# A nanobody against a Brevibacillus HIRAN domain-containing protein

The surface this nanobody covers on its target, a HIRAN domain-containing protein from Brevibacillus, comprises a hydrophobic N-terminal helix and a patch of strands edged by polar loops. Nothing here is measured in a lab: structures and outcomes alike come from a prediction model.

Target sequence: MGFISNILSIFGKKTRANADENVVNNFSEDYTDYEEWELLAVGVTFDNEDGTNRQTVLKRCNSGEEITLKRNTSKKYPNAVEIWSKHGQIGHISEKDAAELAPLIDRGKHILAAIKKITGGTNDKPTYGCVLSLQIIHRR

Starting nanobody: QVQLQESGGGLVQAGGSLRLSCVASGRSISFAYMVWFRQAPGKERKFVAAILDTLTAYAESVKGRFTISRDNAKNTVHLQMNSLKPEDTAVYYCHSVNLLVAESYWGKGTQVTVSS

The two are predicted to dock like this:
Amino acid sequence: MGFISNILSIFGKKTRANADENVVNNFSEDYTDYEEWELLAVGVTFDNEDGTNRQTVLKRCNSGEEITLKRNTSKKYPNAVEIWSKHGQIGHISEKDAAELAPLIDRGKHILAAIKKITGGTNDKPTYGCVLSLQIIHRR
Amino acid sequence: QVQLQESGGGLVQAGGSLRLSCVASGRSISFAYMVWFRQAPGKERKFVAAILDTLTAYAESVKGRFTISRDNAKNTVHLQMNSLKPEDTAVYYCHSVNLLVAESYWGKGTQVTVSS
């Protein structure tokens, strides 16, 4: 109930809704300031073209760090979106998510992308993974 | 991990202008909700303006007079205050909320006094 929680709701946020979970409104409000997407990076175990390994890149990454989404397409993968940190390429957006995301990038949508969480790197789960947070800004 | 430092406050006559700055050190504020609040003596802190990337919002009492902006290269948020009124007198606080890592920080505040 504090005024800070009211302030944090000033901008209309839409998340990628699970329709079964969100019965309040299956249509987004027509008045949305930004969307928030949470995505998993894929292809995180391969080598990059410069010979660096994506797992090594991920070991250097931390939550909150900015990433860059780069379109690098081919005939086979027309929606391909690469994920780049300041330490090198981490991987790709999945083909399923890229089908939705690539058109937004191509239309020039302003997208803030960052690492939400680095996963793995433990004895039980030695392979590093990466959860991304994207904020897709809409102009009104 | 983030420290916020406001500056630019002072004494000004009604109708005048001031420009407040909030400089962040430590983490980049590019992904943060940056908010200005103000607190008059004996009153609760009240929302003034917010910025998230290019999105801005204002309290009704300051719309048309105040403009919030950010300079990501300097890790700084500004509040341009025009047509100041005595009721704008308050300590102005910068507040940072980083939703990606669930962190928030407050500045120490800067006094703005508008004489009639």

Numbering is sequential along each chain, with no antibody scheme. Every change is to the binder and builds on the best design so far.

## Round 1: Tyr33Phe, Asp53Val

CDR1's Tyr33 contacts target Leu8 and Phe11, hydrogen-bonding to Leu8's backbone. CDR2's Asp53 hydrogen-bonds to target His110 and meets Leu112 and Ile137. Predicted binding goes down with this pair. No reliable pose emerges; both changes remove hydrogen-bonding groups, and either could be responsible.

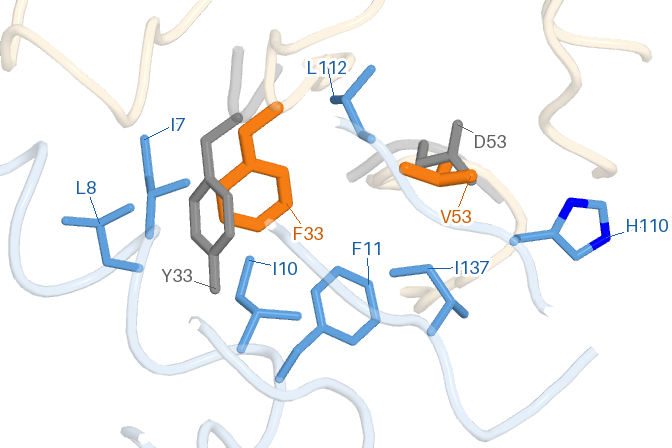
Tyr33Phe and Asp53Val near target Leu8, Phe11 and His110, with old side chains gray, new ones orange and target residues blue. Throughout, dashed lines are the polar contacts of just the one model drawn; the discussion ignores those that don't recur across predictions.

## Round 2: Phe31Leu, Leu52Phe, Leu99Phe

Phe31 lies against target Glu66 and Leu112 through Ala114, Leu52 meets target Phe11 and Tyr34, and Leu99 grazes that tyrosine. With these changes, the complex is expected to form much less readily. The pose is uncertain, though the added rings may crowd target Tyr34.

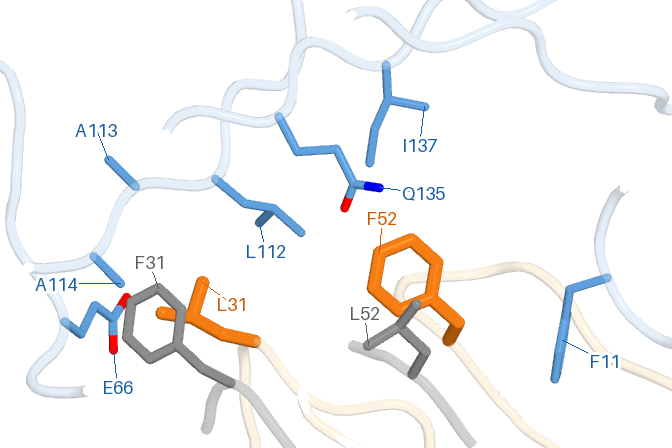
Phe31Leu and Leu52Phe near target Phe11, Glu66 and Leu112.

## Round 3: Tyr33Phe, Val35Ile, Val101Tyr

Tyr33 and Val35 sit on the target helix, the latter at Ile7, while CDR3's Val101 contacts target Ser63. Per the model, binding moves downward. There is no dependable pose, and Phe33, shared with round 1, is only a suspect.

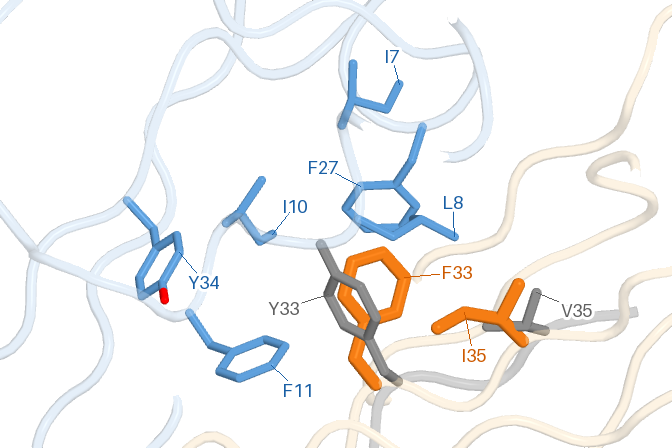
Tyr33Phe and Val35Ile near target Ile7, Leu8 and Phe11.

## Round 4: Ser30Asn, Val97Leu, Val101Ile

Ser30 brushes target Leu112, Val97 just reaches target Leu8, and Val101 rests on target Ser63. What happens to predicted binding is that it goes up, and all three changes are kept.

Asn30 hydrogen-bonds to target Glu66, Leu97 nestles against target Ile4, Ile7 and Leu8, and Ile101 only skims target Ser63. Binder His95 replaces Arg45 against target Phe3. Longer reach probably helps, with an amide finding a carboxylate and leucine covering more of the greasy helix, but no change is tested alone.

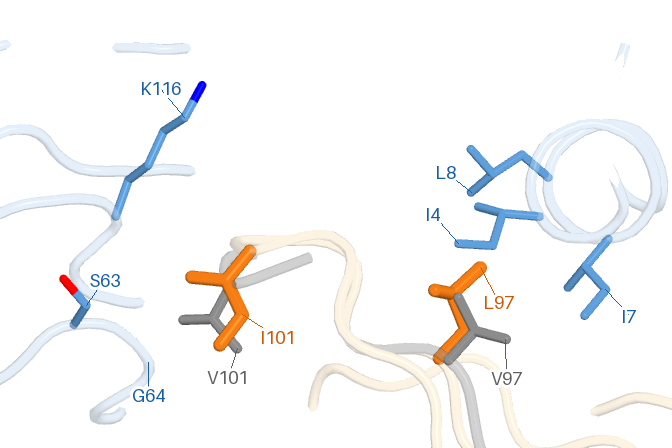
Val97Leu and Val101Ile near target Ile4, Ile7, Leu8 and Ser63.

## Round 5: Val35Phe, Thr54Ser

Val35 now only grazes target Ile7, and Thr54 lightly touches target His110 and Ile137. The pair reads as a large loss for predicted binding. No trustworthy pose results; a ring may be too bulky at 35, while serine offers less packing surface at 54.

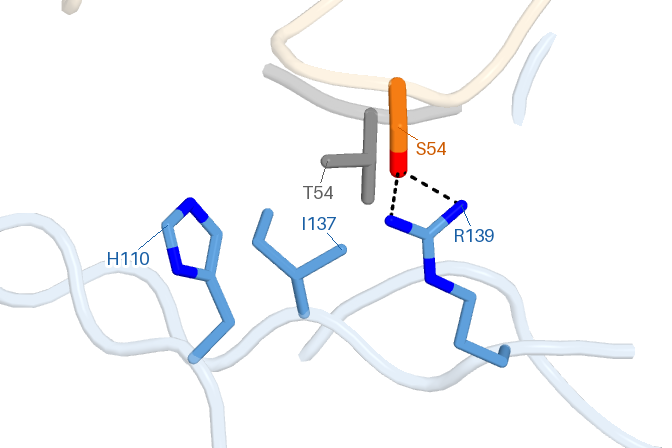
Thr54Ser near target His110, Ile137 and Arg139.

## Round 6: Tyr33Leu, Val35Asn, Thr56Met

Tyr33 covers target Ile7, Leu8 and Phe11 and keeps its backbone hydrogen bond. Val35 and Thr56 skim target Ile7 and Phe11, respectively. Computed binding goes down sharply. The binder is not reliably placed, but polar Asn35 plausibly suits the hydrophobic helix poorly.

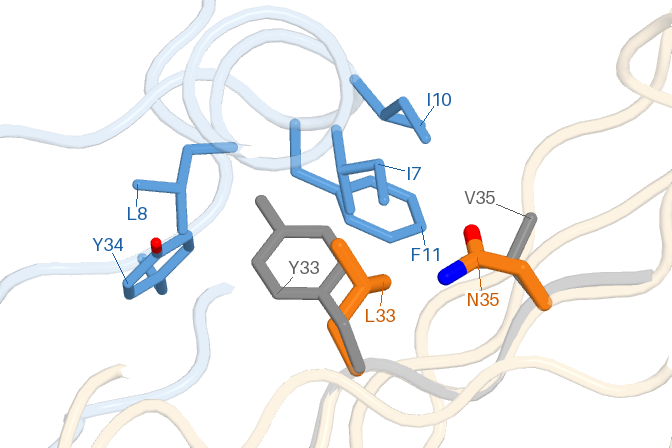
Tyr33Leu and Val35Asn, laid onto the earlier pose, near target Ile7, Leu8 and Phe11.

## Round 7: Arg27Met, Leu55Pro, Leu100Phe

Arg27 brushes target Ser63 and Gly64. Leu55 contacts target Phe11, Asp33, Tyr34 and Ile137, and Leu100 meets target Gly64, Ala114 and Ser133. After these changes, the modelled complex forms far less readily. The pose is unresolved; proline may distort CDR2 while giving up leucine's reach.

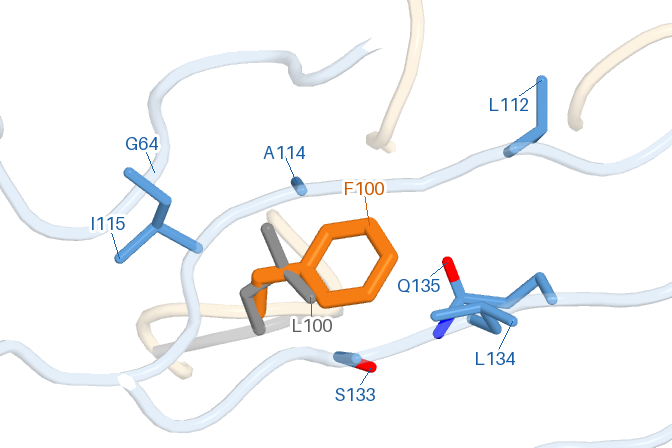
Leu100Phe, laid onto the earlier pose, near target Gly64, Ala114 and Ser133.

## Round 8: Phe31Tyr, Ala57Leu

Phe31 rests on target Glu66 and Leu112 through Ala114, and Ala57 on target Phe11. Per the model, binding moves steeply downward. No credible pose appears, but both side chains grow where space may be limited.

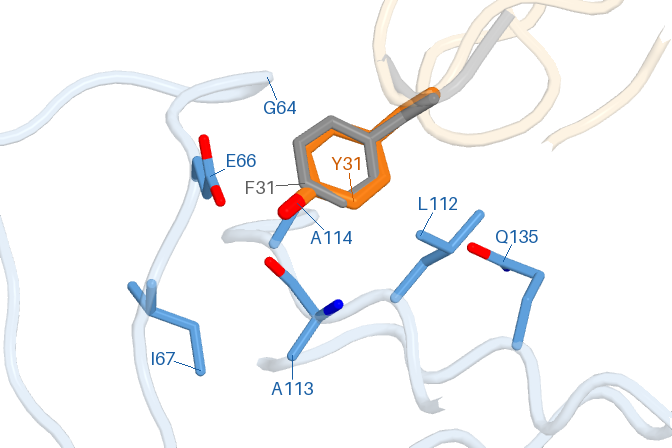
Phe31Tyr, laid onto the earlier pose, near target Glu66, Leu112 and Ala114.

## Round 9: Phe31Tyr, Leu97Arg, Ile101Thr

Phe31 occupies that same patch, Leu97 lies against target Ile4, Ile7 and Leu8, and Ile101 skims target Ser63. What happens to predicted binding is that it falls a long way. The pose is doubtful. A charge against the oily helix is a likely cost, and Tyr31 remains suspect.

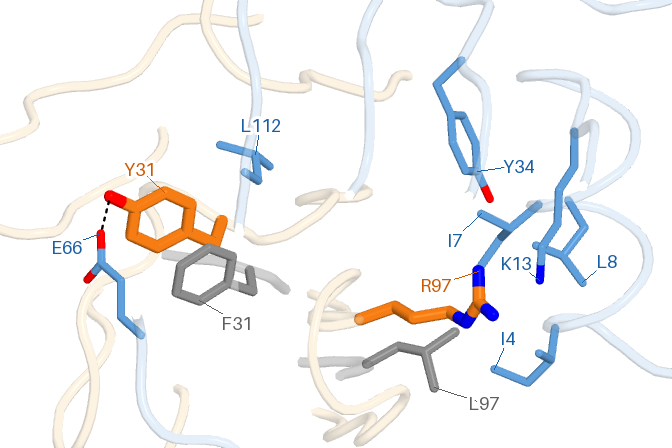
Leu97Arg and Phe31Tyr near target Ile4, Ile7, Leu8 and Glu66.

## Round 10: Asn30Asp, Leu100Asn

Asn30 hydrogen-bonds to target Glu66, and Leu100 contacts target Gly64, Ala114 and Ser133. The pair counts as a heavy loss for computed binding. No firm pose is found; aspartate may repel the glutamate, and Asn100 sacrifices nonpolar surface.

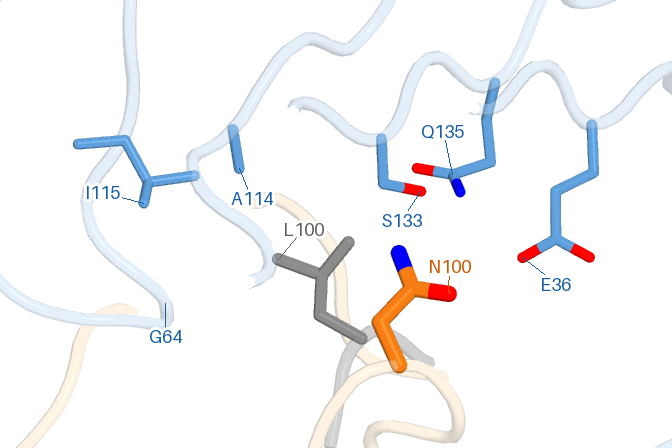
Leu100Asn, laid onto the earlier pose, near target Gly64, Ala114 and Ser133.

## Round 11: Ala50Met, Thr54Glu

Ala50 sits against target Ile10 and Phe11, while Thr54 grazes target His110 and Ile137. Predicted binding goes down greatly. With no reliable pose, one can only suppose that methionine overfills alanine's space or that glutamate fits poorly beside target Ile137.

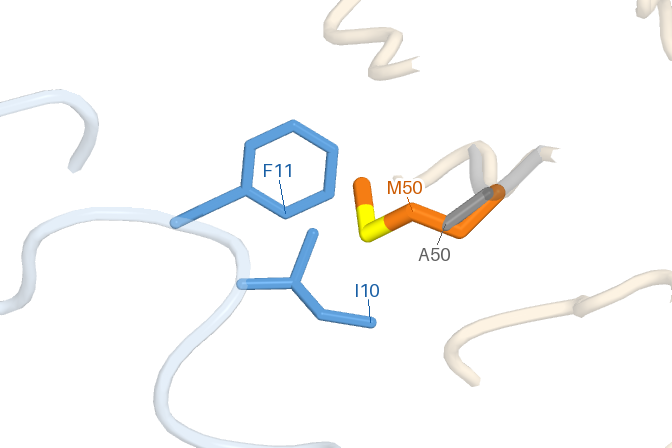
Ala50Met, laid onto the earlier pose, near target Ile10 and Phe11.

## Round 12: Phe31Val, Asp53Trp, Leu55Arg

Phe31 and Asp53 both meet target Leu112, Asp53 hydrogen-bonds to target His110, and Leu55 reaches from target Phe11 to Ile137. With these changes, the complex is expected to form much less readily. The pose is uncertain, and lost hydrogen bonding, added bulk or new charge could each contribute.

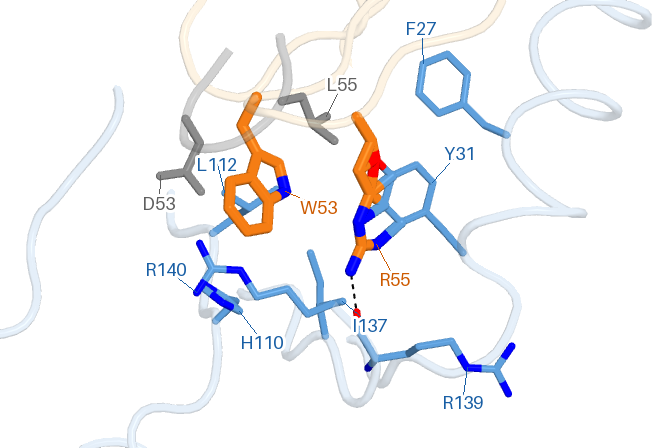
Leu55Arg and Asp53Trp near target His110, Leu112 and Ile137.

## Round 13: Arg27Ile, Leu55Val, Ser104Tyr

Arg27 brushes target Ser63 and Gly64, Ser104 brushes target Ile4, and Leu55 contacts target Phe11, Asp33, Tyr34 and Ile137. Per the model, binding moves far downward. No dependable pose remains. Like the proline and arginine tried earlier, valine may fail to match leucine's fit at 55.

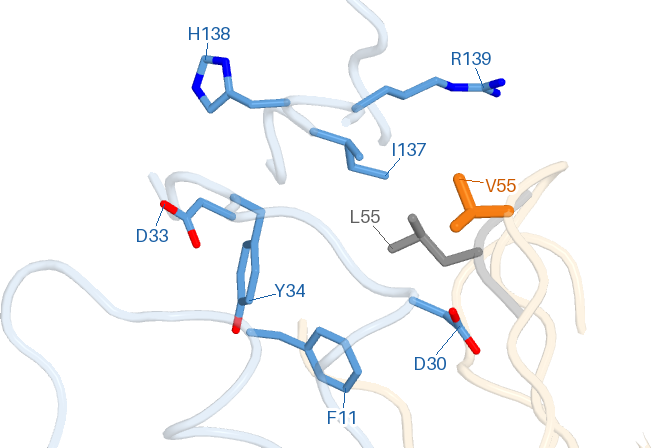
Leu55Val near target Phe11, Asp33, Tyr34 and Ile137.

## Round 14: Thr54Ile, Leu99Gly

Thr54 lightly touches target His110 and Ile137, and Leu99 now leans on target Gln135. What happens to computed binding is that it rises, so both changes carry forward.

Ile54 settles against target His110, Ile137 and Arg139, while Gly99 only grazes target Leu8. Binder Phe31 shifts from target Glu66 to Gln135, Ser28 hydrogen-bonds to that glutamate, and Tyr33 trades its backbone bond for one to target Tyr34. Isoleucine probably supplies nonpolar surface that serine, threonine and glutamate lack, and glycine may give CDR1 room to adjust. Their contributions cannot be separated.

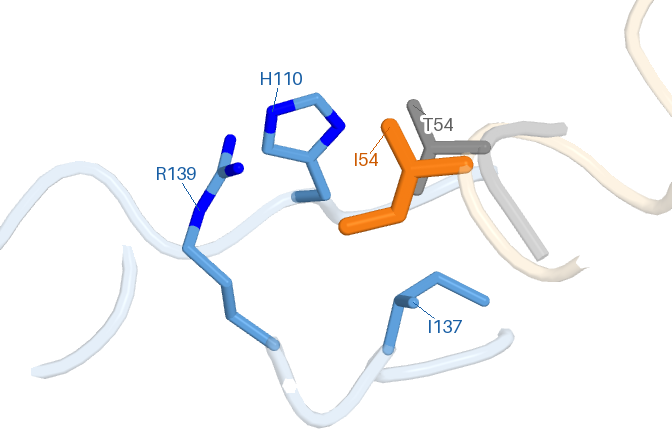
Thr54Ile near target His110, Ile137 and Arg139.

## Round 15: Phe31Leu, Tyr33Ile

Phe31 contacts target Leu112 through Ala114 and Gln135. Tyr33 covers target Ile7, Leu8 and Phe11 and hydrogen-bonds to Tyr34. The pair is a gain for predicted binding and is kept.

Leu31 meets target Glu66, Leu112 and Ala114, and Ile33 retains the helix contacts without a hydrogen bond. Binder Leu52 gains target Leu112, while Ser28 loses its bond and Leu100 leaves target Ala114. Compact aliphatic side chains may fit more snugly here. Still, Leu31 and Leu33 each appeared in earlier losing combinations, so exact shape and neighboring changes probably matter.

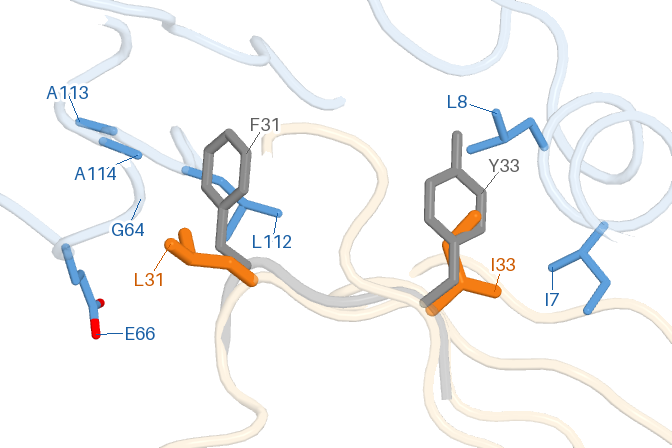
Phe31Leu and Tyr33Ile near target Ile7, Leu8, Glu66 and Leu112.

## Round 16: Leu52Ile, Asp53Tyr

Leu52 contacts target Phe11, Tyr34 and Leu112. Asp53 hydrogen-bonds to target His110 beside Leu112 and Ile137. Predicted binding goes down sharply. The pose is unresolved, but every variant replacing Asp53 loses, suggesting that a small carboxylate suits the histidine. Altered branching at 52 may also hurt.

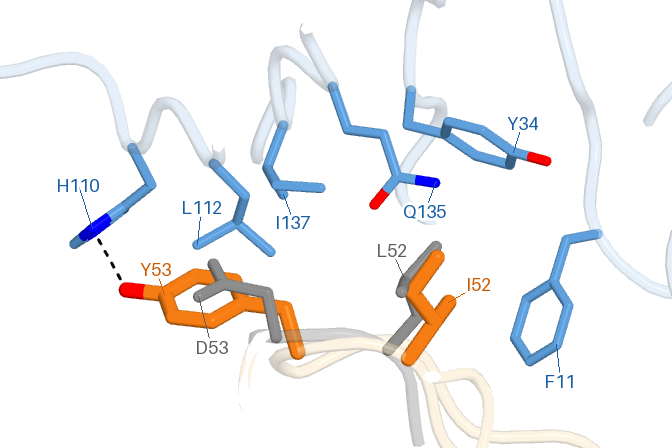
Asp53Tyr and Leu52Ile near target Phe11, His110 and Leu112.

## Round 17: Ser28Tyr, Ile33Phe, His95Ile

Ser28 grazes target Glu66, Ile33 covers target Ile7, Leu8 and Phe11, and His95 rests on target Phe3. With these changes, the modelled complex forms far less readily.

Tyr28 reaches target Lys86, Phe33 keeps the same helix partners, and Ile95 makes no lasting contact. Binder Leu52 gains target Ile137, and Leu100 gains target Leu134 and Gln135. However, Asn30 loses its hydrogen bond and Leu31 leaves target Glu66 and Ala114. A displaced CDR1 and the lost ring contact with target Phe3 probably outweigh the additions.

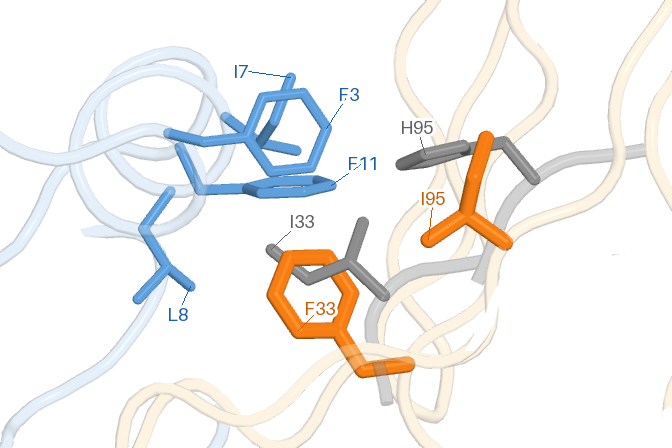
Ile33Phe and His95Ile near target Phe3, Ile7, Leu8 and Phe11.

## The resulting design

The best design overall comes from round 15 and carries Ser30Asn, Phe31Leu, Tyr33Ile, Thr54Ile, Val97Leu, Leu99Gly and Val101Ile. Its predicted binding is far better than the starting nanobody's, and its interface is modelled with confidence.

Final sequence: QVQLQESGGGLVQAGGSLRLSCVASGRSINLAIMVWFRQAPGKERKFVAAILDILTAYAESVKGRFTISRDNAKNTVHLQMNSLKPEDTAVYYCHSLNGLIAESYWGKGTQVTVSS

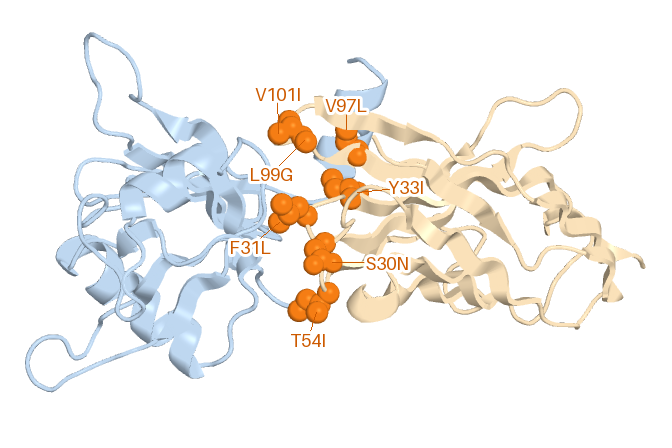
The whole final complex, with the target pale blue, the binder pale orange and side chains that differ from the start as orange spheres.

## What this target wants

The predictions favor hydrophobic cover along the target helix, from Phe3 to Phe11. Binder Ile33 and Leu97 supply aliphatic packing, the rings of Phe37, Phe47, His95 and Trp106 add to it, and small Ala50 and Ala57 sit close to target Phe11.

Across the strands and loops, they favor binder leucines at 31, 52, 55 and 100 and isoleucines at 54 and 101, with glycine accepted at 99. The favored hydrogen bonds join binder Asn30 to target Glu66 and binder Asp53 to target His110.

They disfavor replacing Asp53 or Leu55, enlarging 50 or 57, and placing Tyr at 31, Phe at 33, Asp at 30 or Arg at 97. Because changes always come in groups, each preference remains an inference.